Scientist: The target is the flagellar assembly protein FliW from Clostridioides mangenotii: MNVEFRKPLLGFDNLNKFEILDVEANPLFNEINSTEDKNISFLSISPFAVDEDYEIDLSDSDIKDLEIENPEDVILLNIITLGESLATSTVNMRAPIVLNINKELASQIVIQNDKYDIKTPFKLRGDK

The starting design is a 69-residue minibinder: PLFDVKTLKEAYEAVRKKFSNFSMSLERLEDGTYWLIVTNYDDPNDDRKHLFIFSEDENLLSQKLATPQ

The predicted pose of the binder on its target:
């Protein structure tokens, strides 16, 4: 699906248009590919696969900017930064991407508390 | 640019042919897929990682050049 960002990805302020694709083998993962710069492509995971209790508070302005009408329209995607292995890879749990699937609008929202980290070790919940 | 390969063996051979200084990490996830991460050290200004995802039978499902945030 083609998506427009209302708040850009951190570090990529001049890129606003992305294609979001499913990873064929596992729907917990997505590809987030810039349609404006072919060199820019991200991998994301559902934050609930990392922390089942994950929660965010959206401001009234974020709800308005994303044109959110129902909670069911919202999907969360959190960027993975790959290391040399999955064991050294991290997930940005502090700045989820909030996607309105019906409006095809997204924003990267920075959580303002200390509960979550920018570099959370990549580890799927439910396994030891 | 992505690699023109169809299997884990072909990906391994193609990476060794193209890159002089690199590392590889192969890990199997619980969903049965294999993830191959390739770090290329030949270009110090390129910090992207190559990710290959293979089926349980080691056939390529997808690949990408992933940007760090």
């Amino acid at each position: 699906m083609n998506v427009e960002f209302r708040k850009p990805l951190l570090g990529f302020d001049n890129l606003n248009k992305f294609e979001i694709l499913d990873v064929e083998a596992n729907p917990l993962f997505n590809e987030i590919n810039s349609t404006e710069d072919k060199n820019i492509s991200f991998l994301s995971i559902s934050p609930f696969a990392v922390d089942e209790d994950y929660e965010i508070d959206l401001s009234d302005s974020d709800i308005k900017d994303l044109e959110i009408e129902n909670p069911e329209d919202v999907i969360l995607l959190n960027i993975i930064t790959l290391g040399e292995s999955l064991a050294t890879s991290t997930v940005n749990m502090r700045a989820p991407i909030v996607l309105n699937i019906n409006k095809e609008l997204a924003s990267q929202i920075v959580i303002q508390n200390d509960k979550y980290d920018i570099k959370t070790p990549f580890k799927l919940r439910g396994d030891k | 640019p992505l690699f023109d390969v169809k299997t884990l063996k072909e990906a391994y051979e193609a990476v060794r042919k193209k890159f002089s200084n690199f590392s590889m990490s192969l890990e199997r996830l619980e969903d049965g897929t294999y993830w191959l991460i390739v770090t290329n050290y030949d270009d110090p200004n390129d910090d992207r990682k190559h990710l290959f995802i293979f089926s349980e039978d080691e056939n390529l499902l997808s690949q990408k050049l992933a940007t760090p945030q």

How does it sit on FliW?

Colleague: All structures and outcomes here are computed, not measured. The binder's first two strands cover target Glu84, Ser85 and Leu86, with binder Trp35 against target Phe29, Leu43 and Leu86. Its third strand meets target Leu82, and its fourth places Lys64 by target Glu31 and Ser41. In the binder's tail, Thr67 pairs backbones with target Ser41, and Gln69 hydrogen-bonds to target Leu10, Thr81, Asn92 and Gln108.

Scientist: What does P68M do in that tail?

Colleague: It is predicted to diminish binding greatly. The proline only grazes target Phe12, Phe42 and Thr81, yet with methionine no reliable pose emerges. Proline's rigid ring may hold the tail in shape.

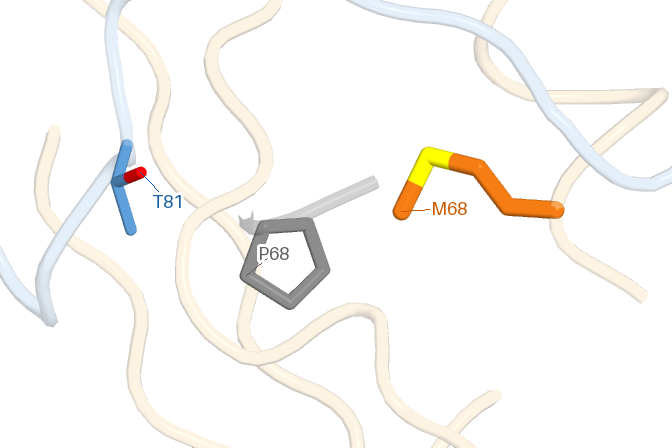
P68M, overlaid on the earlier pose near target Thr81, with the old side chain gray, the new one orange and the target's residues blue. Here and below, any dashes link polar atoms that lie close in one sampled model; the text goes by what most predictions agree on, which may be fewer bonds.

Scientist: And E27V/Q69N, in the first strand and tail?

Colleague: Predicted affinity is about unchanged, so the start remains the running best. The binder sits differently, though. Its position 27 leaves target Leu86 for Ile56 and Leu58, and its Asn69 rests on target Asn102 without glutamine's hydrogen bonds.

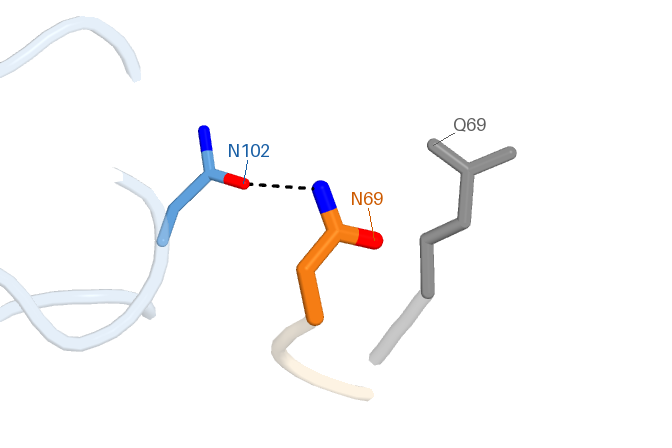
Q69N near target Asn102, with the old binder overlaid on the new pose.

Scientist: What about R48Y, in a loop?

Colleague: Computed binding goes down. Arginine brushes target Asn39, whereas tyrosine hydrogen-bonds to its backbone, and binder Glu30 reaches target Gly126. But binder Leu29 loses target Leu86 and binder Gln69 loses target Asn92, which may outweigh those gains.

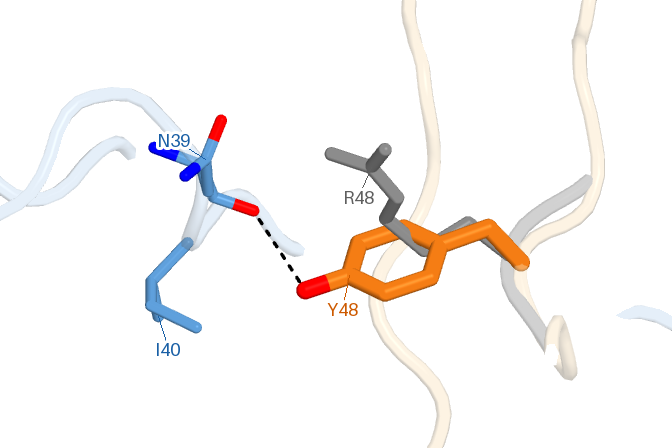
R48Y beside target Asn39 and Ile40.

Scientist: How does K49V/L51G fare on the third strand?

Colleague: It is predicted to bind far worse. Both original side chains lie against target Leu82, the lysine also against Gly83, and the new design cannot be placed reliably. Smaller residues probably leave that patch uncovered.

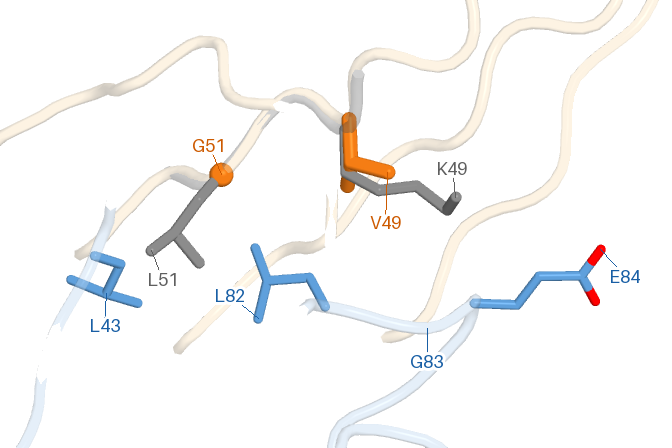
K49V/L51G, overlaid on the earlier pose by target Leu43, Leu82, Gly83 and Glu84.

Scientist: And W35M/Q69L, in the second strand and tail?

Colleague: Predicted affinity decreases sharply, with no dependable pose. The design gives up both the broad ring on target Phe29, Leu43 and Leu86 and the tail's hydrogen-bonding amide. Either loss could be responsible.

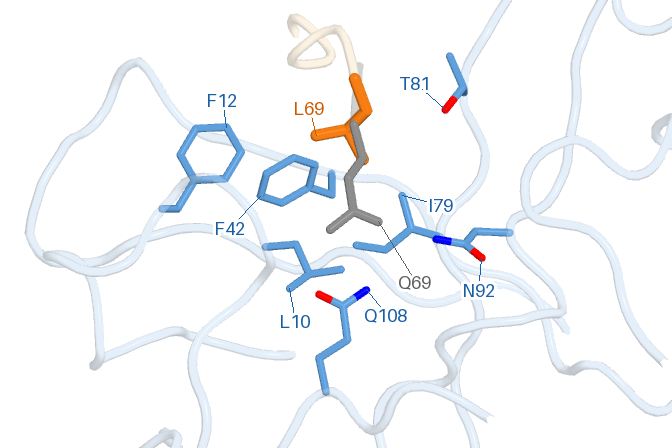
Q69L among target Leu10, Phe12, Phe42, Ile79, Thr81, Asn92 and Gln108.

Scientist: What comes of S25D/E30P, in the first strand and following loop?

Colleague: The pair is predicted to boost binding, and this design becomes the running best. Aspartate keeps serine's contact with target Ser85. Proline settles against target Leu124, where glutamate only skimmed target Asp127. Nonpolar contact and a stiffer loop may help, but neither edit is tested alone.

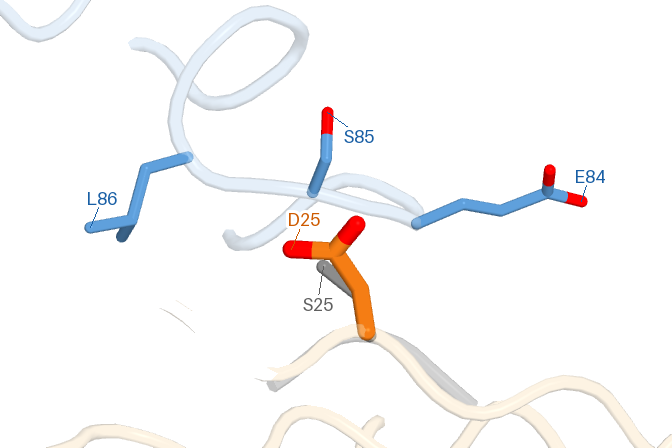
S25D beside target Glu84, Ser85 and Leu86.

Scientist: From there, what does D25G/L51I do?

Colleague: Computed binding goes down steeply. The old residues touch target Ser85 and Leu82, respectively, and the new design has no trustworthy pose. Glycine may loosen the first strand, or isoleucine's branching may fit poorly.

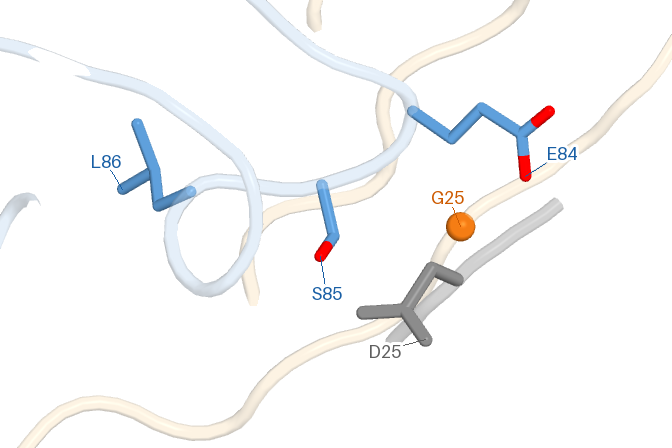
D25G beside target Glu84, Ser85 and Leu86.

Scientist: And P68Y/Q69M in the tail?

Colleague: Predicted affinity is much lower, and the binder's placement is uncertain. Plausible causes are the missing proline constraint and methionine's inability to replace glutamine's side-chain hydrogen bonds to target Leu10 and Gln108.

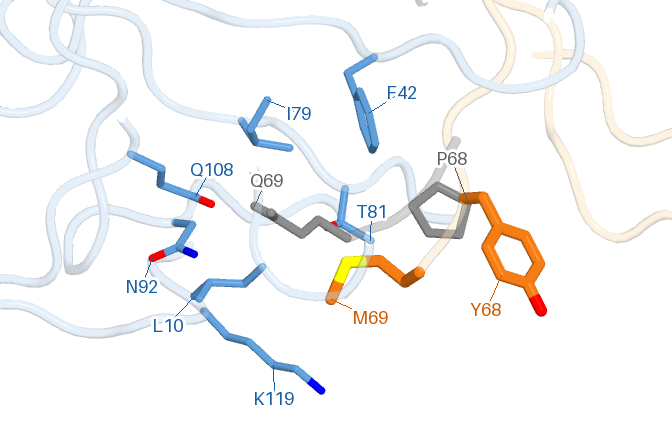
P68Y/Q69M among target Leu10, Phe42, Ile79, Thr81, Asn92, Gln108 and Lys119.

Scientist: What about D25G/W35V, on the first two strands?

Colleague: This design is predicted to bind far worse, with no convincing pose. Glycine offers target Ser85 no side chain, and valine probably cannot span target Phe29, Leu43 and Leu86 as tryptophan does. Their effects can't be separated.

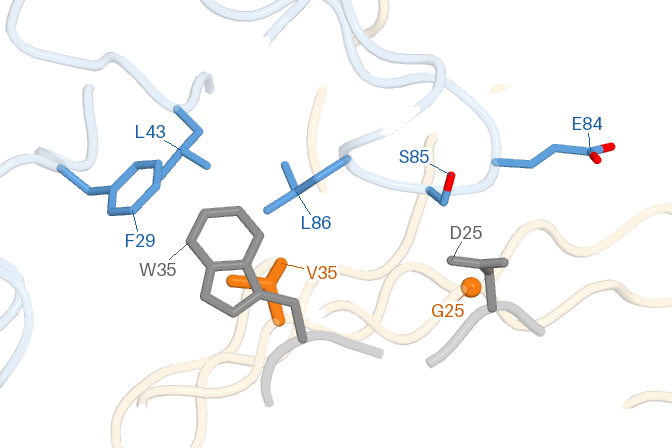
D25G/W35V with target Phe29, Leu43, Glu84, Ser85 and Leu86.

Scientist: And S55D, in a loop?

Colleague: Computed binding stays about level. Neither serine nor aspartate makes lasting contact with the target, and the edit is not carried forward.

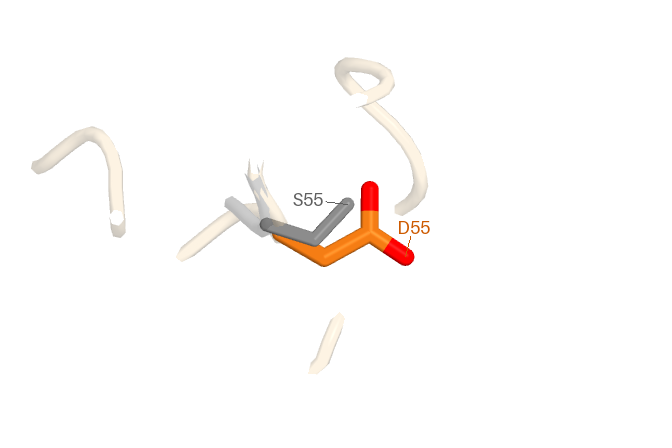
S55D, with no target residue close enough to draw.

Scientist: How does L29Q do on the first strand?

Colleague: It is predicted to diminish binding severely. In the running best, this leucine nestles against target Phe29 and Leu86, while glutamine yields no reliable pose. A polar amide likely suits that oily patch poorly.

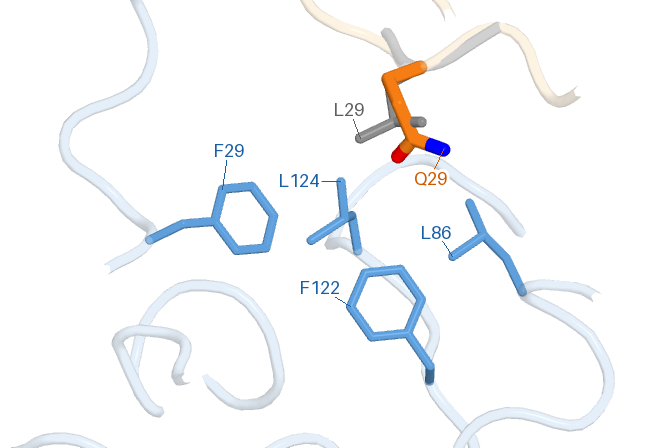
L29Q, overlaid on the earlier pose by target Phe29, Leu86, Phe122 and Leu124.

Scientist: And L29V/K49N?

Colleague: Predicted affinity decreases greatly. The shorter valine loses target Phe29 and hardly reaches Leu86. Asparagine hydrogen-bonds to the backbone of target Leu82 and Gly83 but lacks lysine's contact with Glu84, and binder Leu51 comes off target Leu82. The new bonds apparently don't repay the lost packing.

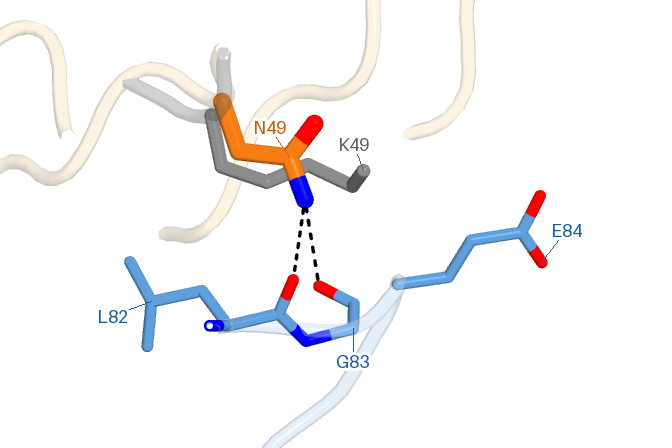
K49N beside target Leu82, Gly83 and Glu84.

Scientist: What does L51V do alone?

Colleague: Computed binding goes far down. Valine still touches target Leu82, but binder Lys64 loses target Ser41 and Leu43, while binder Asp31 and Ser62 gain contacts with target Asn26 and Glu31, respectively. The shorter side chain may shift the sheet, though these contacts don't fully explain so large a drop.

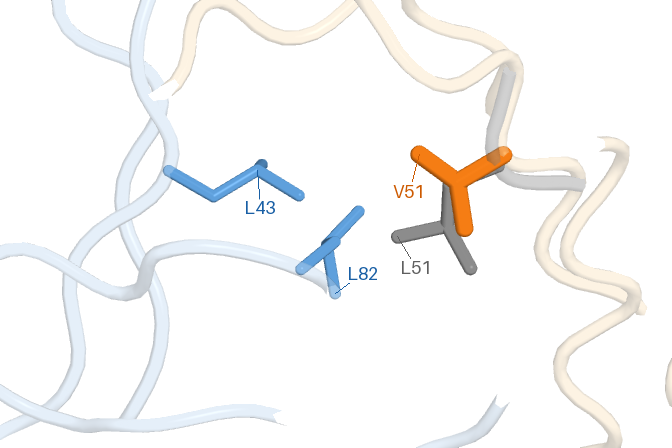
L51V with target Leu43 and Leu82.

Scientist: How about E27R/Q69A?

Colleague: It is predicted to bind worse. Arginine stays on target Leu86 and forms a salt bridge with target Asp127, but loses glutamate's hydrogen bond to the Leu86 backbone. Alanine touches target Phe42 and Ile79 and keeps the backbone bond to Thr81, but drops those to Leu10 and Gln108. The lost bonds may outweigh the gains.

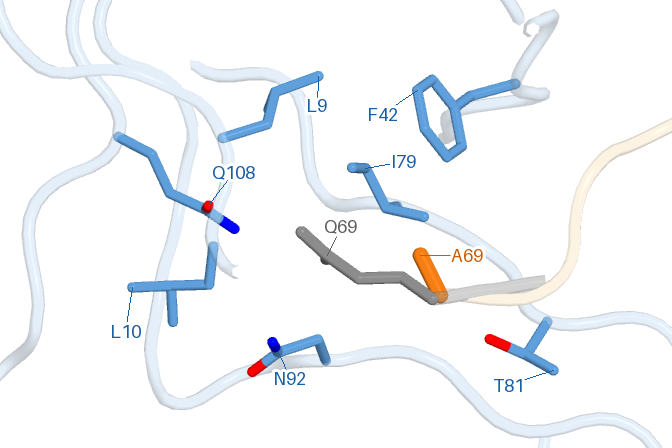
Q69A among target Leu9, Leu10, Phe42, Ile79, Thr81, Asn92 and Gln108.

Scientist: And P1G/E27D, at the amino terminus and first strand?

Colleague: Predicted affinity increases, and both edits join the running best. Binder position 1 has no lasting target contact either way. The shorter aspartate still leans on target Leu86, without glutamate's hydrogen bond. The contacts don't explain this gain.

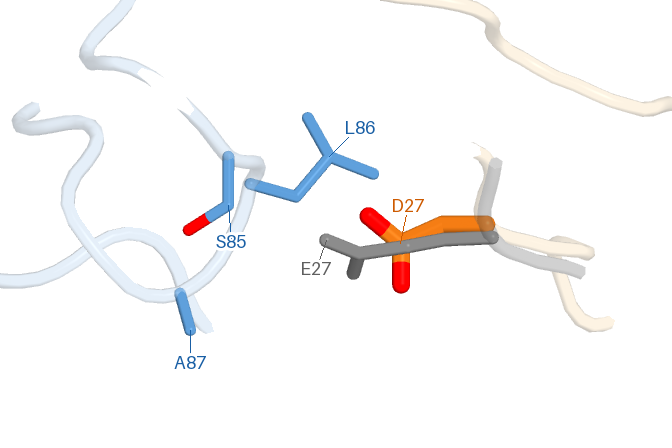
E27D beside target Ser85, Leu86 and Ala87.

Scientist: What happens with the loop edits Y41K/R48L?

Colleague: Predicted affinity is lower. Tyrosine's hydrogen bond to target Glu84 becomes a lysine salt bridge, and leucine loses arginine's light touch on target Asn39. A flexible charge pair may be worth less here, though either edit could be the cause.

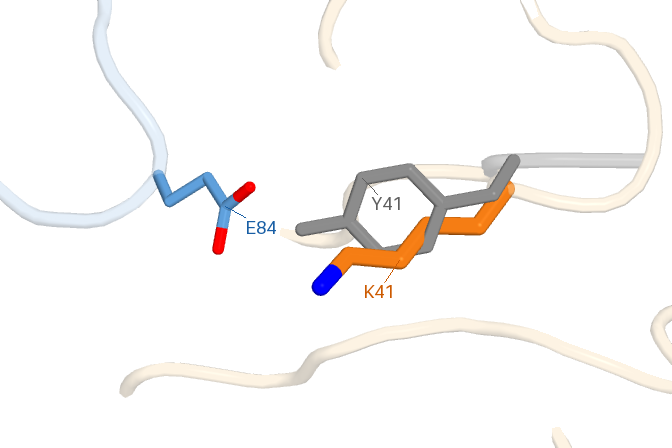
Y41K beside target Glu84.

Scientist: And D25L/I53M, on the first and third strands?

Colleague: Together they are predicted to diminish binding greatly. The aspartate rests on target Ser85 and the isoleucine skims target Val23 and Ala25. Afterwards there is no dependable pose, and those modest contacts don't reveal why.

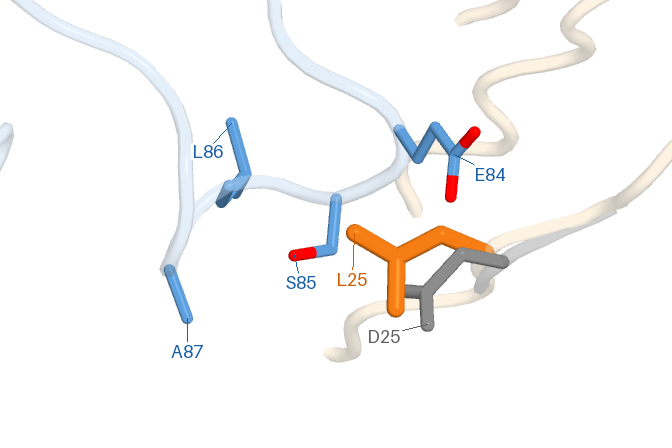
D25L, overlaid on the earlier pose by target Glu84, Ser85, Leu86 and Ala87.

Scientist: What does K64M do on the fourth strand?

Colleague: Computed binding goes up, and the edit is kept. Lysine's salt bridge to target Glu31 and hydrogen bond to Ser41 disappear, but methionine lies against both residues, plus target Phe42 and Leu43. Binder Leu51 now reaches target Leu43 too, though binder Lys49 leaves target Glu84. This partly nonpolar site seems to favor packing over charge.

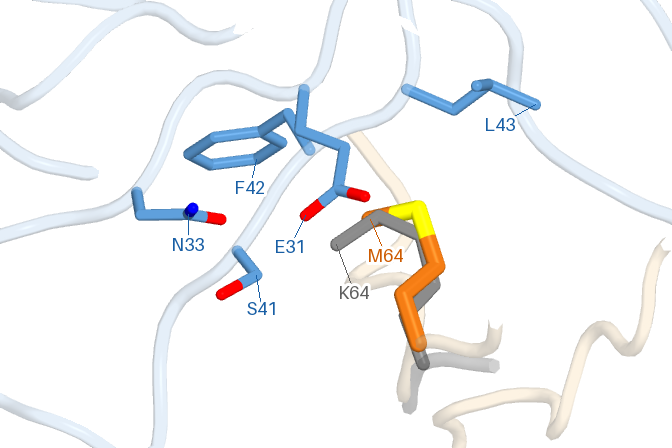
K64M among target Glu31, Asn33, Ser41, Phe42 and Leu43.

Scientist: And R48A/Q69F?

Colleague: Predicted affinity decreases. Alanine loses the hydrogen bond that arginine now makes to target Asn39's backbone. Phenylalanine contacts target Leu9, Leu10, Phe12, Phe42, Ile79 and Gln108, but forfeits glutamine's side-chain bonds to Leu10, Asn92 and Gln108. The added packing apparently cannot offset the combined polar losses.

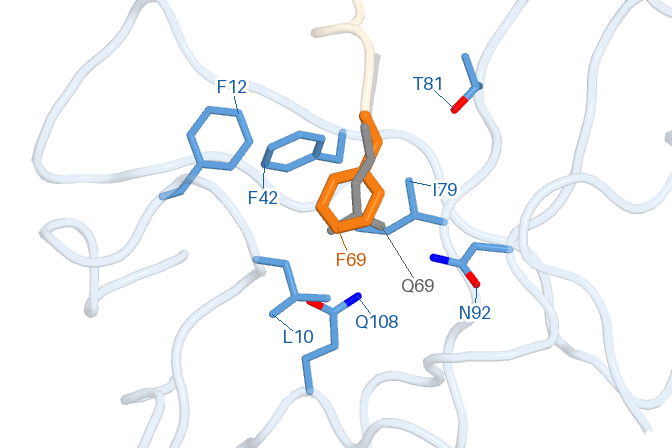
Q69F among target Leu10, Phe12, Phe42, Ile79, Thr81, Asn92 and Gln108.

Scientist: Which design is best overall?

Colleague: The one carrying P1G/S25D/E27D/E30P/K64M, which has a confidently modelled interface and is predicted to bind far better than the start: GLFDVKTLKEAYEAVRKKFSNFSMDLDRLPDGTYWLIVTNYDDPNDDRKHLFIFSEDENLLSQMLATPQ

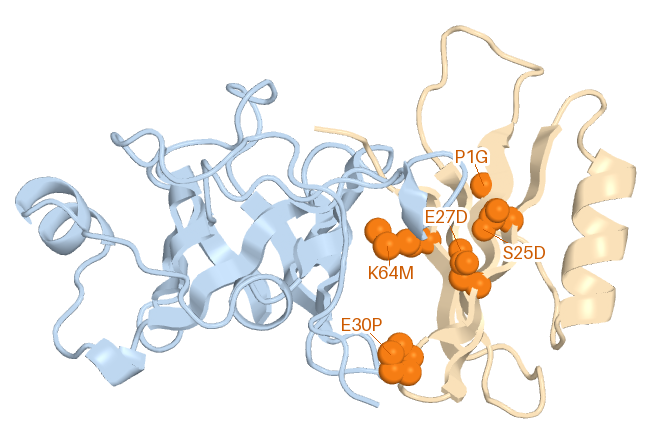
The final complex, with the target pale blue, the binder pale orange and side chains that differ from the start as orange spheres.

Scientist: So what does FliW want from a binder?

Colleague: The predictions favor a sheet with sizeable nonpolar side chains: binder Leu29 and Trp35 over target Phe29 and Leu86, binder Leu51 on target Leu43 and Leu82, and binder Met64 by target Phe42 and Leu43. Single edits support leucine at 29 and 51, methionine at 64, arginine at 48 and proline at 68. Evidence for binder Trp35, Asp25, Asp27 and Pro30 comes only from paired edits. So does the case for Gln69, whose amide appears to suit the target's polar groups in this pose.

The predictions argue against making binder position 29 polar, shrinking the sheet's nonpolar side chains or replacing the tail's proline. They also caution against gaining a hydrogen bond or salt bridge at the expense of existing contacts.